Mutational analysis of an antibody Fv directed at a bacterial lipoate-protein ligase

Target, bacterial lipoate-protein ligase (possibly a single domain): MHGEYKVPGGKLVVVDLEVKDGLLADVRLSGDFFLEPPEALDDINASLCGLPAESDETSIAAAVARALPSGAELFGFSPEAVAVTVRRALA

Starting Fv (chains numbered sequentially; H: and L: mark its heavy and light chains, and target residues have no prefix): VH: EVQLQQSGPELVKPGASVKMSCKASGYTFTSFPMHWVKQKPGQGLEWIGYIHPRYDYTKYNEKFKGKATLTSDKSSSTAYMELSSLTSEDSAVYYCARILPEDYWGQGTLVTVSA VL: DIVMTQSPATLSVTPGDRVSLSCRASQSVLNFLHWYRQKSHESPRLLIKYAKYLESGIPSRFSGSGSGSDFTLSINSVEPEDVGVYYCQNLVTDPITFGSGTKLEIK

A model of the two together, with the target as the first chain:
Amino acid sequence: MHGEYKVPGGKLVVVDLEVKDGLLADVRLSGDFFLEPPEALDDINASLCGLPAESDETSIAAAVARALPSGAELFGFSPEAVAVTVRRALA
Amino acid sequence: EVQLQQSGPELVKPGASVKMSCKASGYTFTSFPMHWVKQKPGQGLEWIGYIHPRYDYTKYNEKFKGKATLTSDKSSSTAYMELSSLTSEDSAVYYCARILPEDYWGQGTLVTVSA
Amino acid sequence: DIVMTQSPATLSVTPGDRVSLSCRASQSVLNFLHWYRQKSHESPRLLIKYAKYLESGIPSRFSGSGSGSDFTLSINSVEPEDVGVYYCQNLVTDPITFGSGTKLEIK
């Protein structure tokens, strides 16, 4: 499953994922945004795996925000942007 | 299989410090935060904080700032918690846990503070 | 801090009874509500994650419902092995907080 979201005034966010037993699986976030530290991308992907596929944008954004290390810098996207992108992949 | 093996029970005197360990196996240690939870005898569960081994980033419950210090050793896949300035209020079982996306708990380390 | 309020504090039942345990949060935790059971002298064990998803290996007699701030754990036919203390857990924000527990015991 695939979703894309061009953040207004920001960057392109792309997600590829599967749904297994009603839960998100094999989540791969990508795009032309910047993330510091870059290893935090693994933390975002891990935070999305195992979430219920029926989760709303608020729940998804909260999971992403909680997974980021303190002081992580997101340029051109946000946890909310990730949530929009994930919901688009599931539509 | 994921396992969290904690160090054995500690009997310590007031004012001392104690350092306990939690050795992880069966998963990539640096990919997930390690949480610590306190449980006094006959009481509920209290979150202390976590350490993310990839970054050595820690977050503490305000109640435990200055009491608990969380560290990790990536080469041995081991998380540590040190408790300082011990009092009888620190007598408890302490658990390490990996909470999400899957939940794994260590067996607990009993700390007894006795004069 | 989000306060998790569980009721009842103690529940005494007969095997085969259907029971419901309540957990109420002081503010919305969305669906980031988990249920644990702790048997005597054991570590907590996850039963239900995200309010309603049964953890692998947990019997189907357990179920969860609710969202936001009001949650219920149900056991449709209690068995003697279900004795223990049941905790709900907020995972939406830090600090992670647990309820005070419901002790389930057999008459």

All structures and binding outcomes below were computed, and none was measured by experiment.

1. The predicted affinity of the H:Y55F + L:K52D mutant came out far behind that of the starting design. H:Y55 had rested against P37, E39, D43 and P69 and hydrogen-bonded to D43 and the A40 backbone, while L:K52 had formed a salt bridge with E54. Phenylalanine lacks the bonding hydroxyl, and aspartate would set one acid against another. Either could have been costly, but the mutant could not be placed reliably on the target.

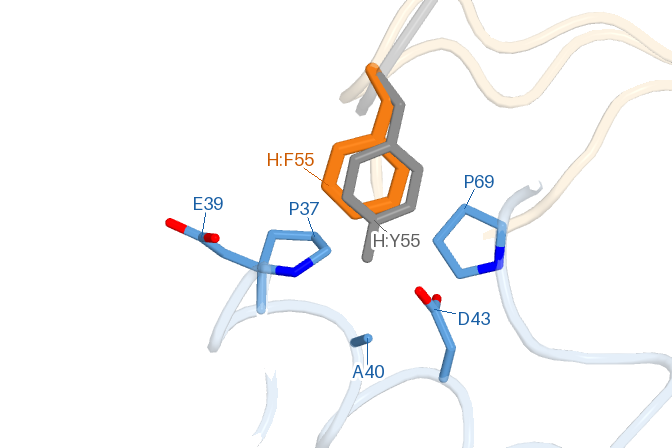
H:Y55F, overlaid on the earlier pose beside P37, E39, A40, D43 and P69, with the old side chain gray, the new one orange and the target blue. Only one of the repeated predictions is pictured each time, with dashes for its possible hydrogen bonds; the text follows the consensus of the predictions, so the two can differ.

2. Versus the starting design, H:H52R + H:D103N was predicted to be a much stronger binder, and it became the current lead. Histidine at H:52 had hydrogen-bonded to D43; arginine formed a salt bridge there and also reached the A67 backbone. A long, positive side chain plausibly suited this acidic patch. H:103 had no lasting target contact in either form, but removing its negative charge may also have helped, and the mutations were not separated.

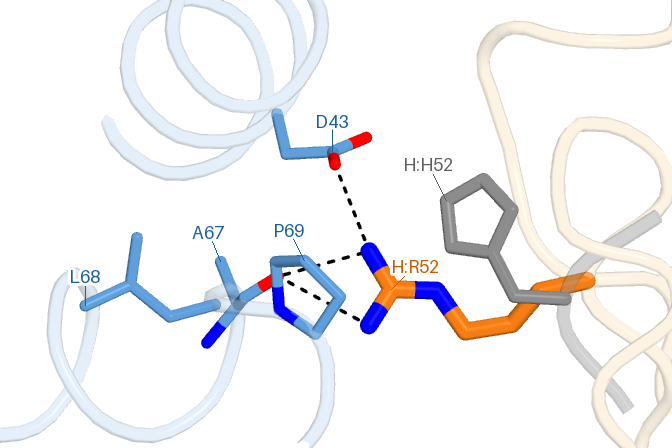
H:H52R with target residues D43, A67, L68 and P69.

3. Engineered into the current lead, L:F32H was predicted to tighten binding and was carried forward. Phenylalanine had lain against L51, S59 and A63. Histidine packed against A62 and A63 and hydrogen-bonded to both the side chain and backbone of S59, while neighbouring L:N31 gained a hydrogen bond to S55. The site appeared to reward a compact ring that could also satisfy polar groups.

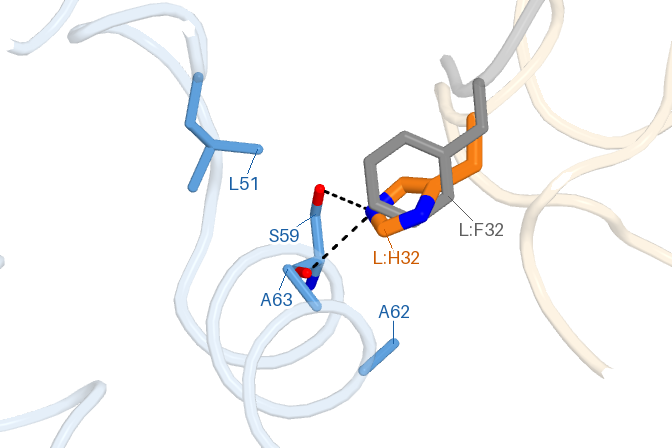
L:F32H with target residues L51, S59, A62 and A63.

4. The H:R54K + L:H32F substitutions reduced the modelled affinity and were dropped. H:R54 had formed salt bridges with D42 and D43; lysine kept only D43, though it added a hydrogen bond to the E39 backbone. Phenylalanine at L:32 still packed on the helix but could not hydrogen-bond to S59, and L:N31 lost its bond to S55. Reversing the preceding gain was a likely cause, although this pair could not clear the lysine.

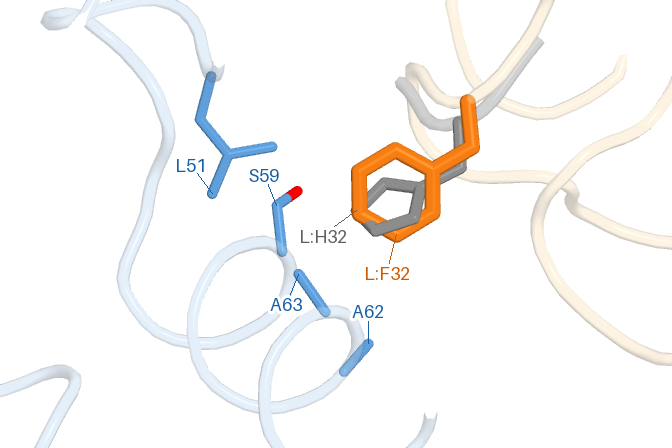
L:H32F with target residues L51, S59, A62 and A63.

5. Carrying H:Y55R + L:H32Y, the Fv was expected to bind far worse than the current lead. No dependable complex emerged. Arginine offered a charge complementary to D43 but gave up the ring that lay against P69, and tyrosine may have been too long to reproduce the histidine's bonds to S59. The damage could not be divided between them.

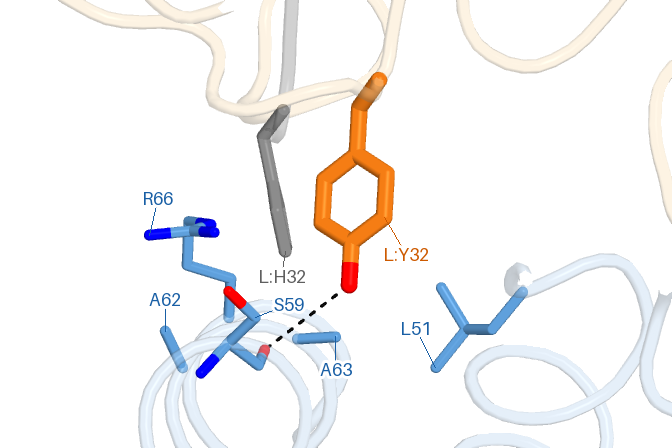
L:H32Y with target residues L51, S59, A62, A63 and R66.

6. L:N31I was predicted to impair binding and was not kept. The asparagine had hydrogen-bonded to S55 and S59, whereas isoleucine only packed against P52 and S59. L:H32 also lost its bond to the S59 side chain and its contact with A62. Nonpolar contact seemed a poor exchange for an amide that paired with serines.

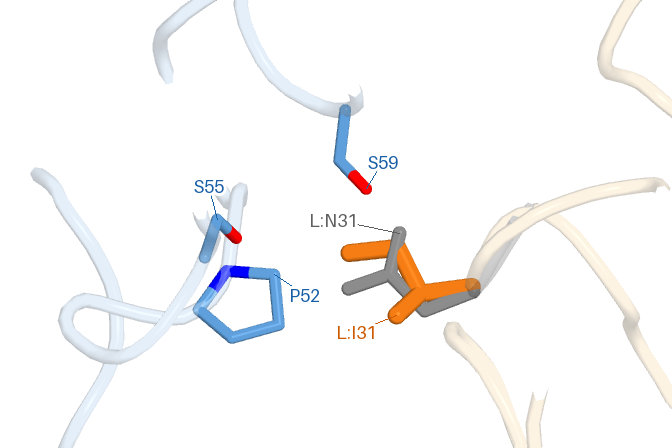
L:N31I with target residues P52, S55 and S59.

7. Set against the current lead, the computed affinity of L:N31M fell far behind. Methionine reached P52, S55 and S59 but replaced none of the asparagine's hydrogen bonds, and L:H32 again lost touch with A62. With both a branched and a flexible hydrophobic residue faring poorly, L:31 appeared to need a polar group.

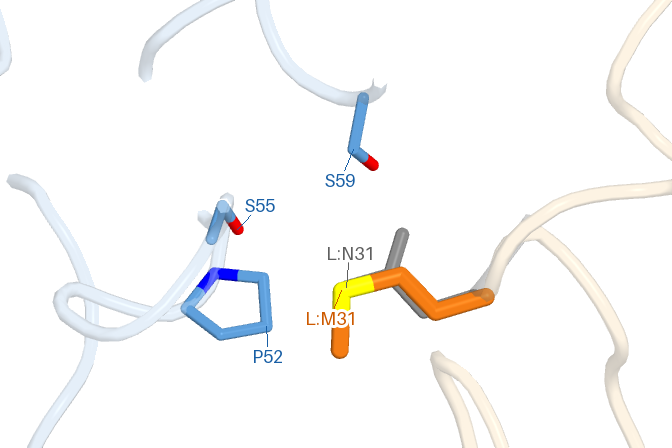
L:N31M with target residues P52, S55 and S59.

8. The H:Y55D + L:Y50W mutant was modelled as a weaker binder than the current lead. Tryptophan preserved the packing of L:Y50 against L51 and P52 and added a hydrogen bond to the G50 backbone. Aspartate at H:55, however, kept none of the tyrosine's contacts and brought a negative charge toward an acidic helix. H:R54 lost its bridge to D42, while H:Y57 gained contacts with P69 and S70. The aspartate was the likelier liability, but neither mutation was tested alone.

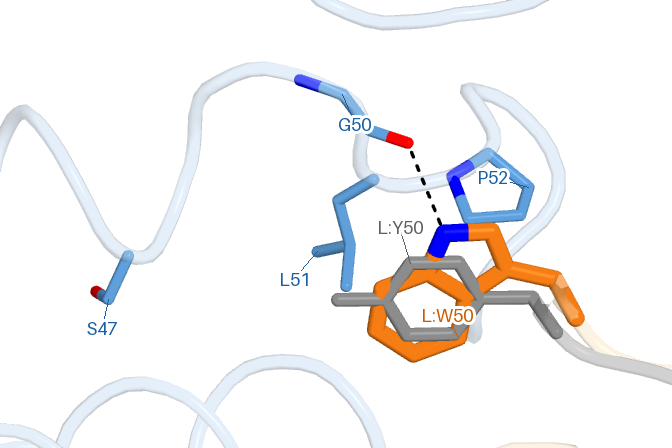
L:Y50W with target residues S47, G50, L51 and P52.

9. Introduced into the current lead, L:Y50G was predicted to loosen binding severely. The mutant had no well-defined position on the target. Glycine removed the ring that had covered L51 and P52 and may also have made the antibody loop more flexible. This single mutation suggested that the nonpolar patch needed a substantial side chain against it.

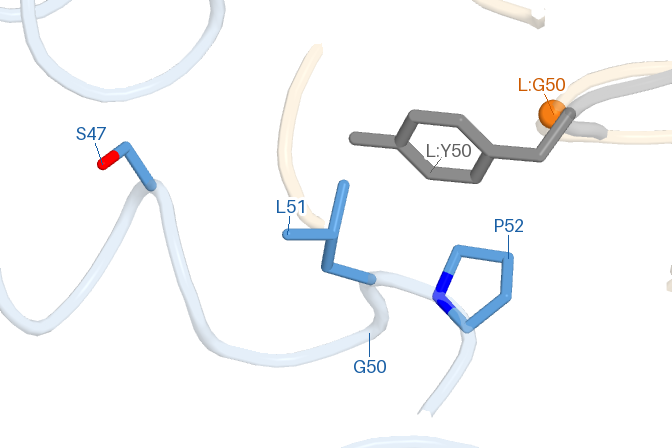
L:Y50G, overlaid on the earlier pose beside S47, G50, L51 and P52.

10. The H:P101I substitution lowered the predicted affinity and was discarded. Proline had touched C49, and isoleucine extended this contact to S47 and G50. L:H32 also gained packing on S59, and the L:L91 backbone bonded to R66. These gains did not explain the decline; proline may have been more useful for holding CDR-H3 in shape.

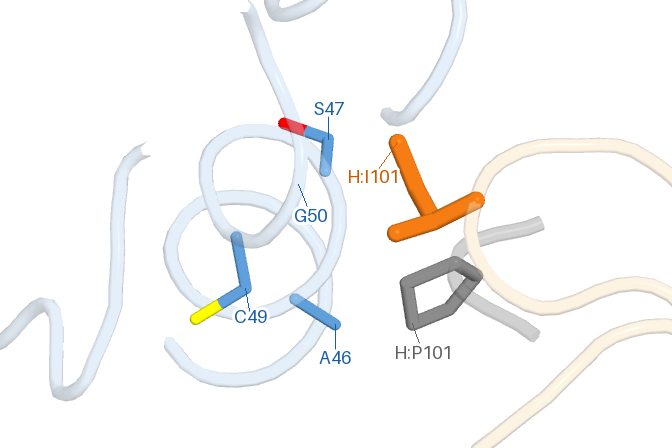
H:P101I with target residues A46, S47, C49 and G50.

11. With H:R52Y + H:Y55I, the Fv was modelled as binding far worse than the current lead. No credible binding arrangement was found. Tyrosine could not replace the salt bridge from H:R52 to D43, and isoleucine could not supply the hydrogen bonds from H:Y55 to D43 and A40. Two partners of the same aspartate were thus altered together, leaving their individual importance unresolved.

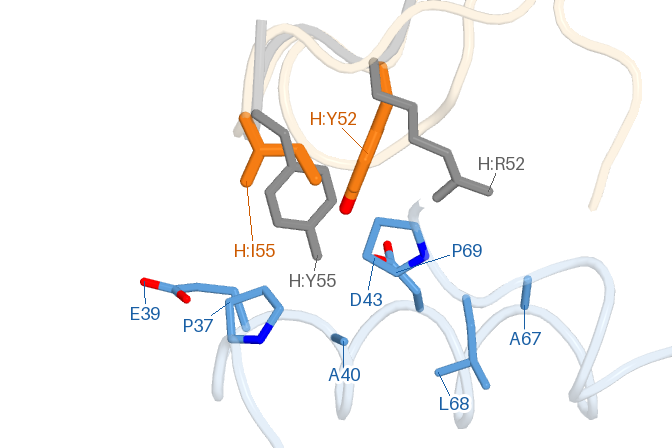
H:R52Y + H:Y55I, overlaid on the earlier pose beside P37, E39, A40, D43, A67, L68 and P69.

12. H:Y57L was predicted to improve binding, and this mutant became the current lead. Tyrosine had packed against S70, whereas leucine only grazed P69 and S70, and H:R54 lost its salt bridge to D42. The contacts did not account for the computed gain. A smaller residue at this edge may simply have been easier to accommodate.

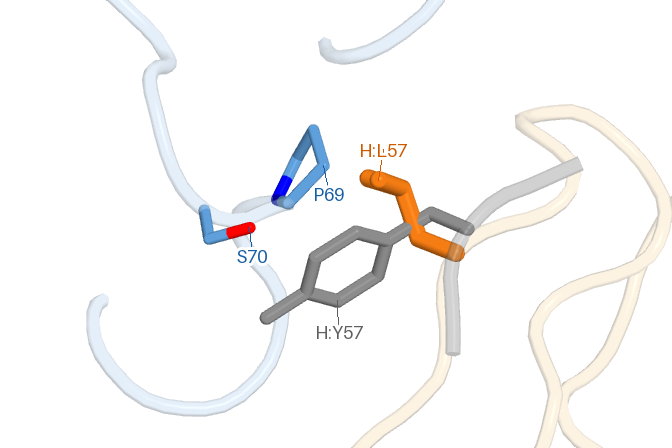
H:Y57L with target residues P69 and S70.

13. In predicted affinity, H:R54P trailed the current lead. Arginine had packed against E39 and formed a salt bridge with D43, but proline made no persistent contact. Its neighbours suffered too: H:R52 lost its bond to the A67 backbone, and H:Y55 lost its bond to A40 and its packing on D43. Proline therefore seemed both to remove a useful charge and to disturb CDR-H2.

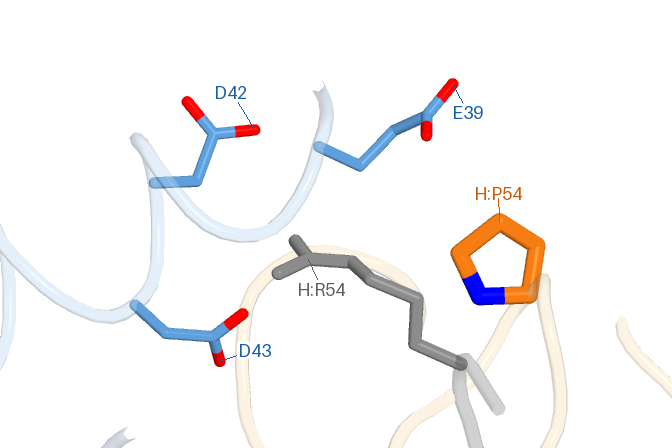
H:R54P with target residues E39, D42 and D43.

14. The L:D94S mutant was expected to be about as good a binder as the current lead, which was retained. Serine gave up the aspartate's salt bridge with R66, and L:I96 lost its packing there. However, L:H32 and the L:L91 backbone gained hydrogen bonds to R66, and H:R54 regained D42. The flexible target arginine apparently found other partners, which may have offset the missing bridge.

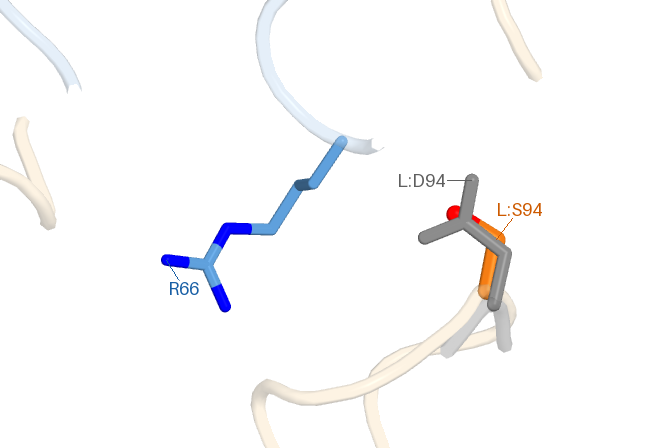
L:D94S with target residue R66.

15. Built into the current lead, L:Y53L was expected to weaken binding greatly. Leucine maintained the tyrosine's packing against L23 and P52 but could not hydrogen-bond to E54. The salt bridge from L:K52 to E54 also disappeared, as did the bond from L:H32 to the S59 side chain. Hydrophobic contact alone seemed insufficient, and the tyrosine may have helped to organize the polar contacts around E54.

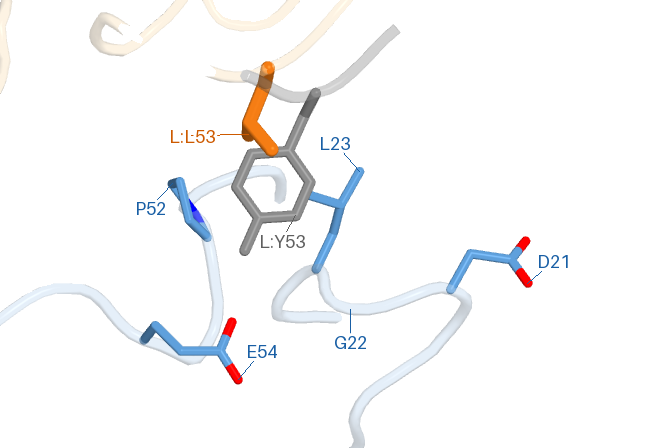
L:Y53L with target residues D21, G22, L23, P52 and E54.

16. The L:H32M + L:D94Q substitutions sharply reduced the computed affinity and were rejected. Neither new residue held a stable contact, so the histidine's hold on S59, A62 and A63 was lost along with the salt bridge to R66. L:N31 also released S55, and L:I96 released R66. Because L:D94S had been tolerated, methionine was the more likely cause, though glutamine need not behave like serine.

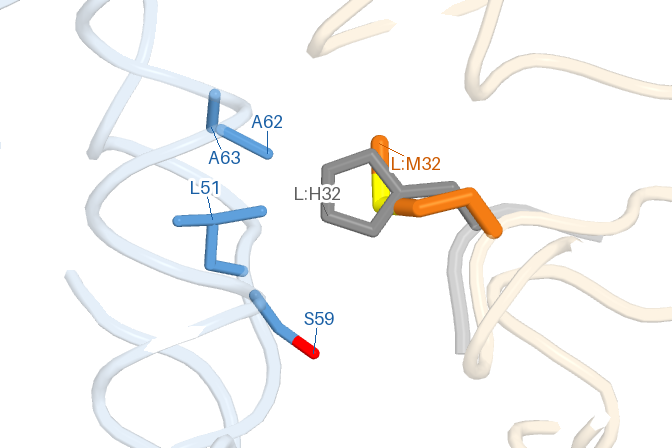
L:H32M with target residues L51, S59, A62 and A63.

17. Carrying H:R54K alone, the Fv was predicted to bind much like the current lead, and arginine was kept. Lysine preserved the packing on E39 and the salt bridge with D43, and added a hydrogen bond to the E39 backbone. Either basic residue appeared adequate. This also pointed to L:H32F as the source of the loss in mutant 4, although that earlier background lacked H:Y57L.

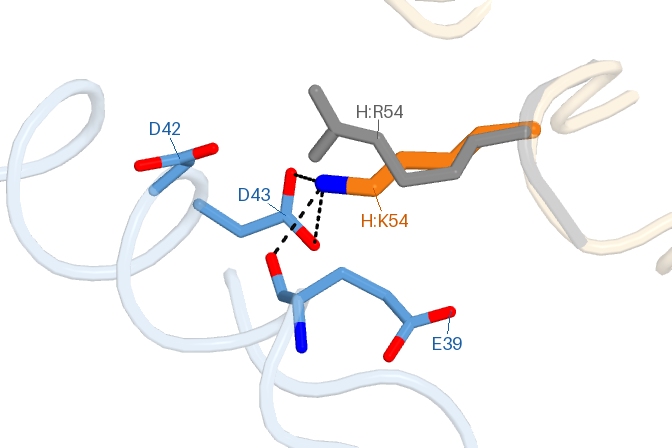
H:R54K with target residues E39, D42 and D43.

18. L:L91V made little difference to predicted binding and was not adopted. Leucine had packed against R66, whereas the shorter valine engaged it through a backbone hydrogen bond. Such a bond requires no particular side chain, which may explain why the change was tolerated.

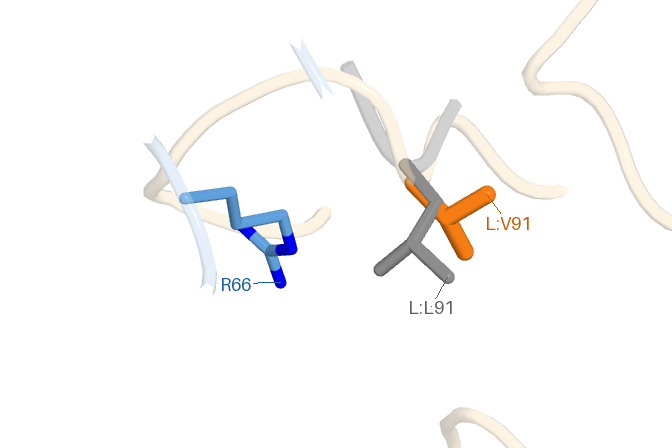
L:L91V with target residue R66.

The best design overall was mutant 12, which combined H:H52R + H:D103N + L:F32H + H:Y57L. It was predicted to bind far better than the starting Fv, and its interface was modelled with confidence.

Final Fv: VH: EVQLQQSGPELVKPGASVKMSCKASGYTFTSFPMHWVKQKPGQGLEWIGYIRPRYDLTKYNEKFKGKATLTSDKSSSTAYMELSSLTSEDSAVYYCARILPENYWGQGTLVTVSA VL: DIVMTQSPATLSVTPGDRVSLSCRASQSVLNHLHWYRQKSHESPRLLIKYAKYLESGIPSRFSGSGSGSDFTLSINSVEPEDVGVYYCQNLVTDPITFGSGTKLEIK

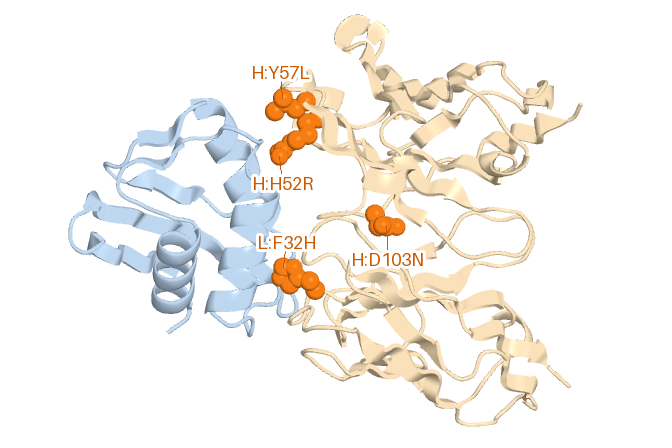
The whole final complex, with the target pale blue, the Fv pale orange and side chains that differ from the start as orange spheres.

On the heavy chain, the predictions favored positive charge and hydrogen-bond donors around D43: arginine at H:52, arginine or lysine at H:54, and tyrosine at H:55, whose ring also lay against P37 and P69. Every mutant lacking that tyrosine fared worse, although each carried a second mutation. H:R52 likewise arrived only together with H:N103. Leucine was preferred to tyrosine at H:57, and proline to isoleucine at H:101.

On the light chain, the predictions favored asparagine at L:31 for S55 and S59, histidine at L:32 for S59 and the adjacent alanines, and an aromatic ring at L:50 over L51 and P52. E54 was best served by tyrosine at L:53, with lysine at L:52 beside it. The contacts with R66 were more forgiving, accepting serine at L:94 or valine at L:91.

The changes to avoid, by these predictions, were hydrophobic replacements for the hydrogen-bonding residues at L:31, L:32 and L:53, glycine at L:50, proline at H:54 and, less certainly, acidic residues facing D43 or E54. Additional packing alone did not raise predicted affinity; the target appeared to favor side chains that fitted its surface while also pairing with its acids and serines.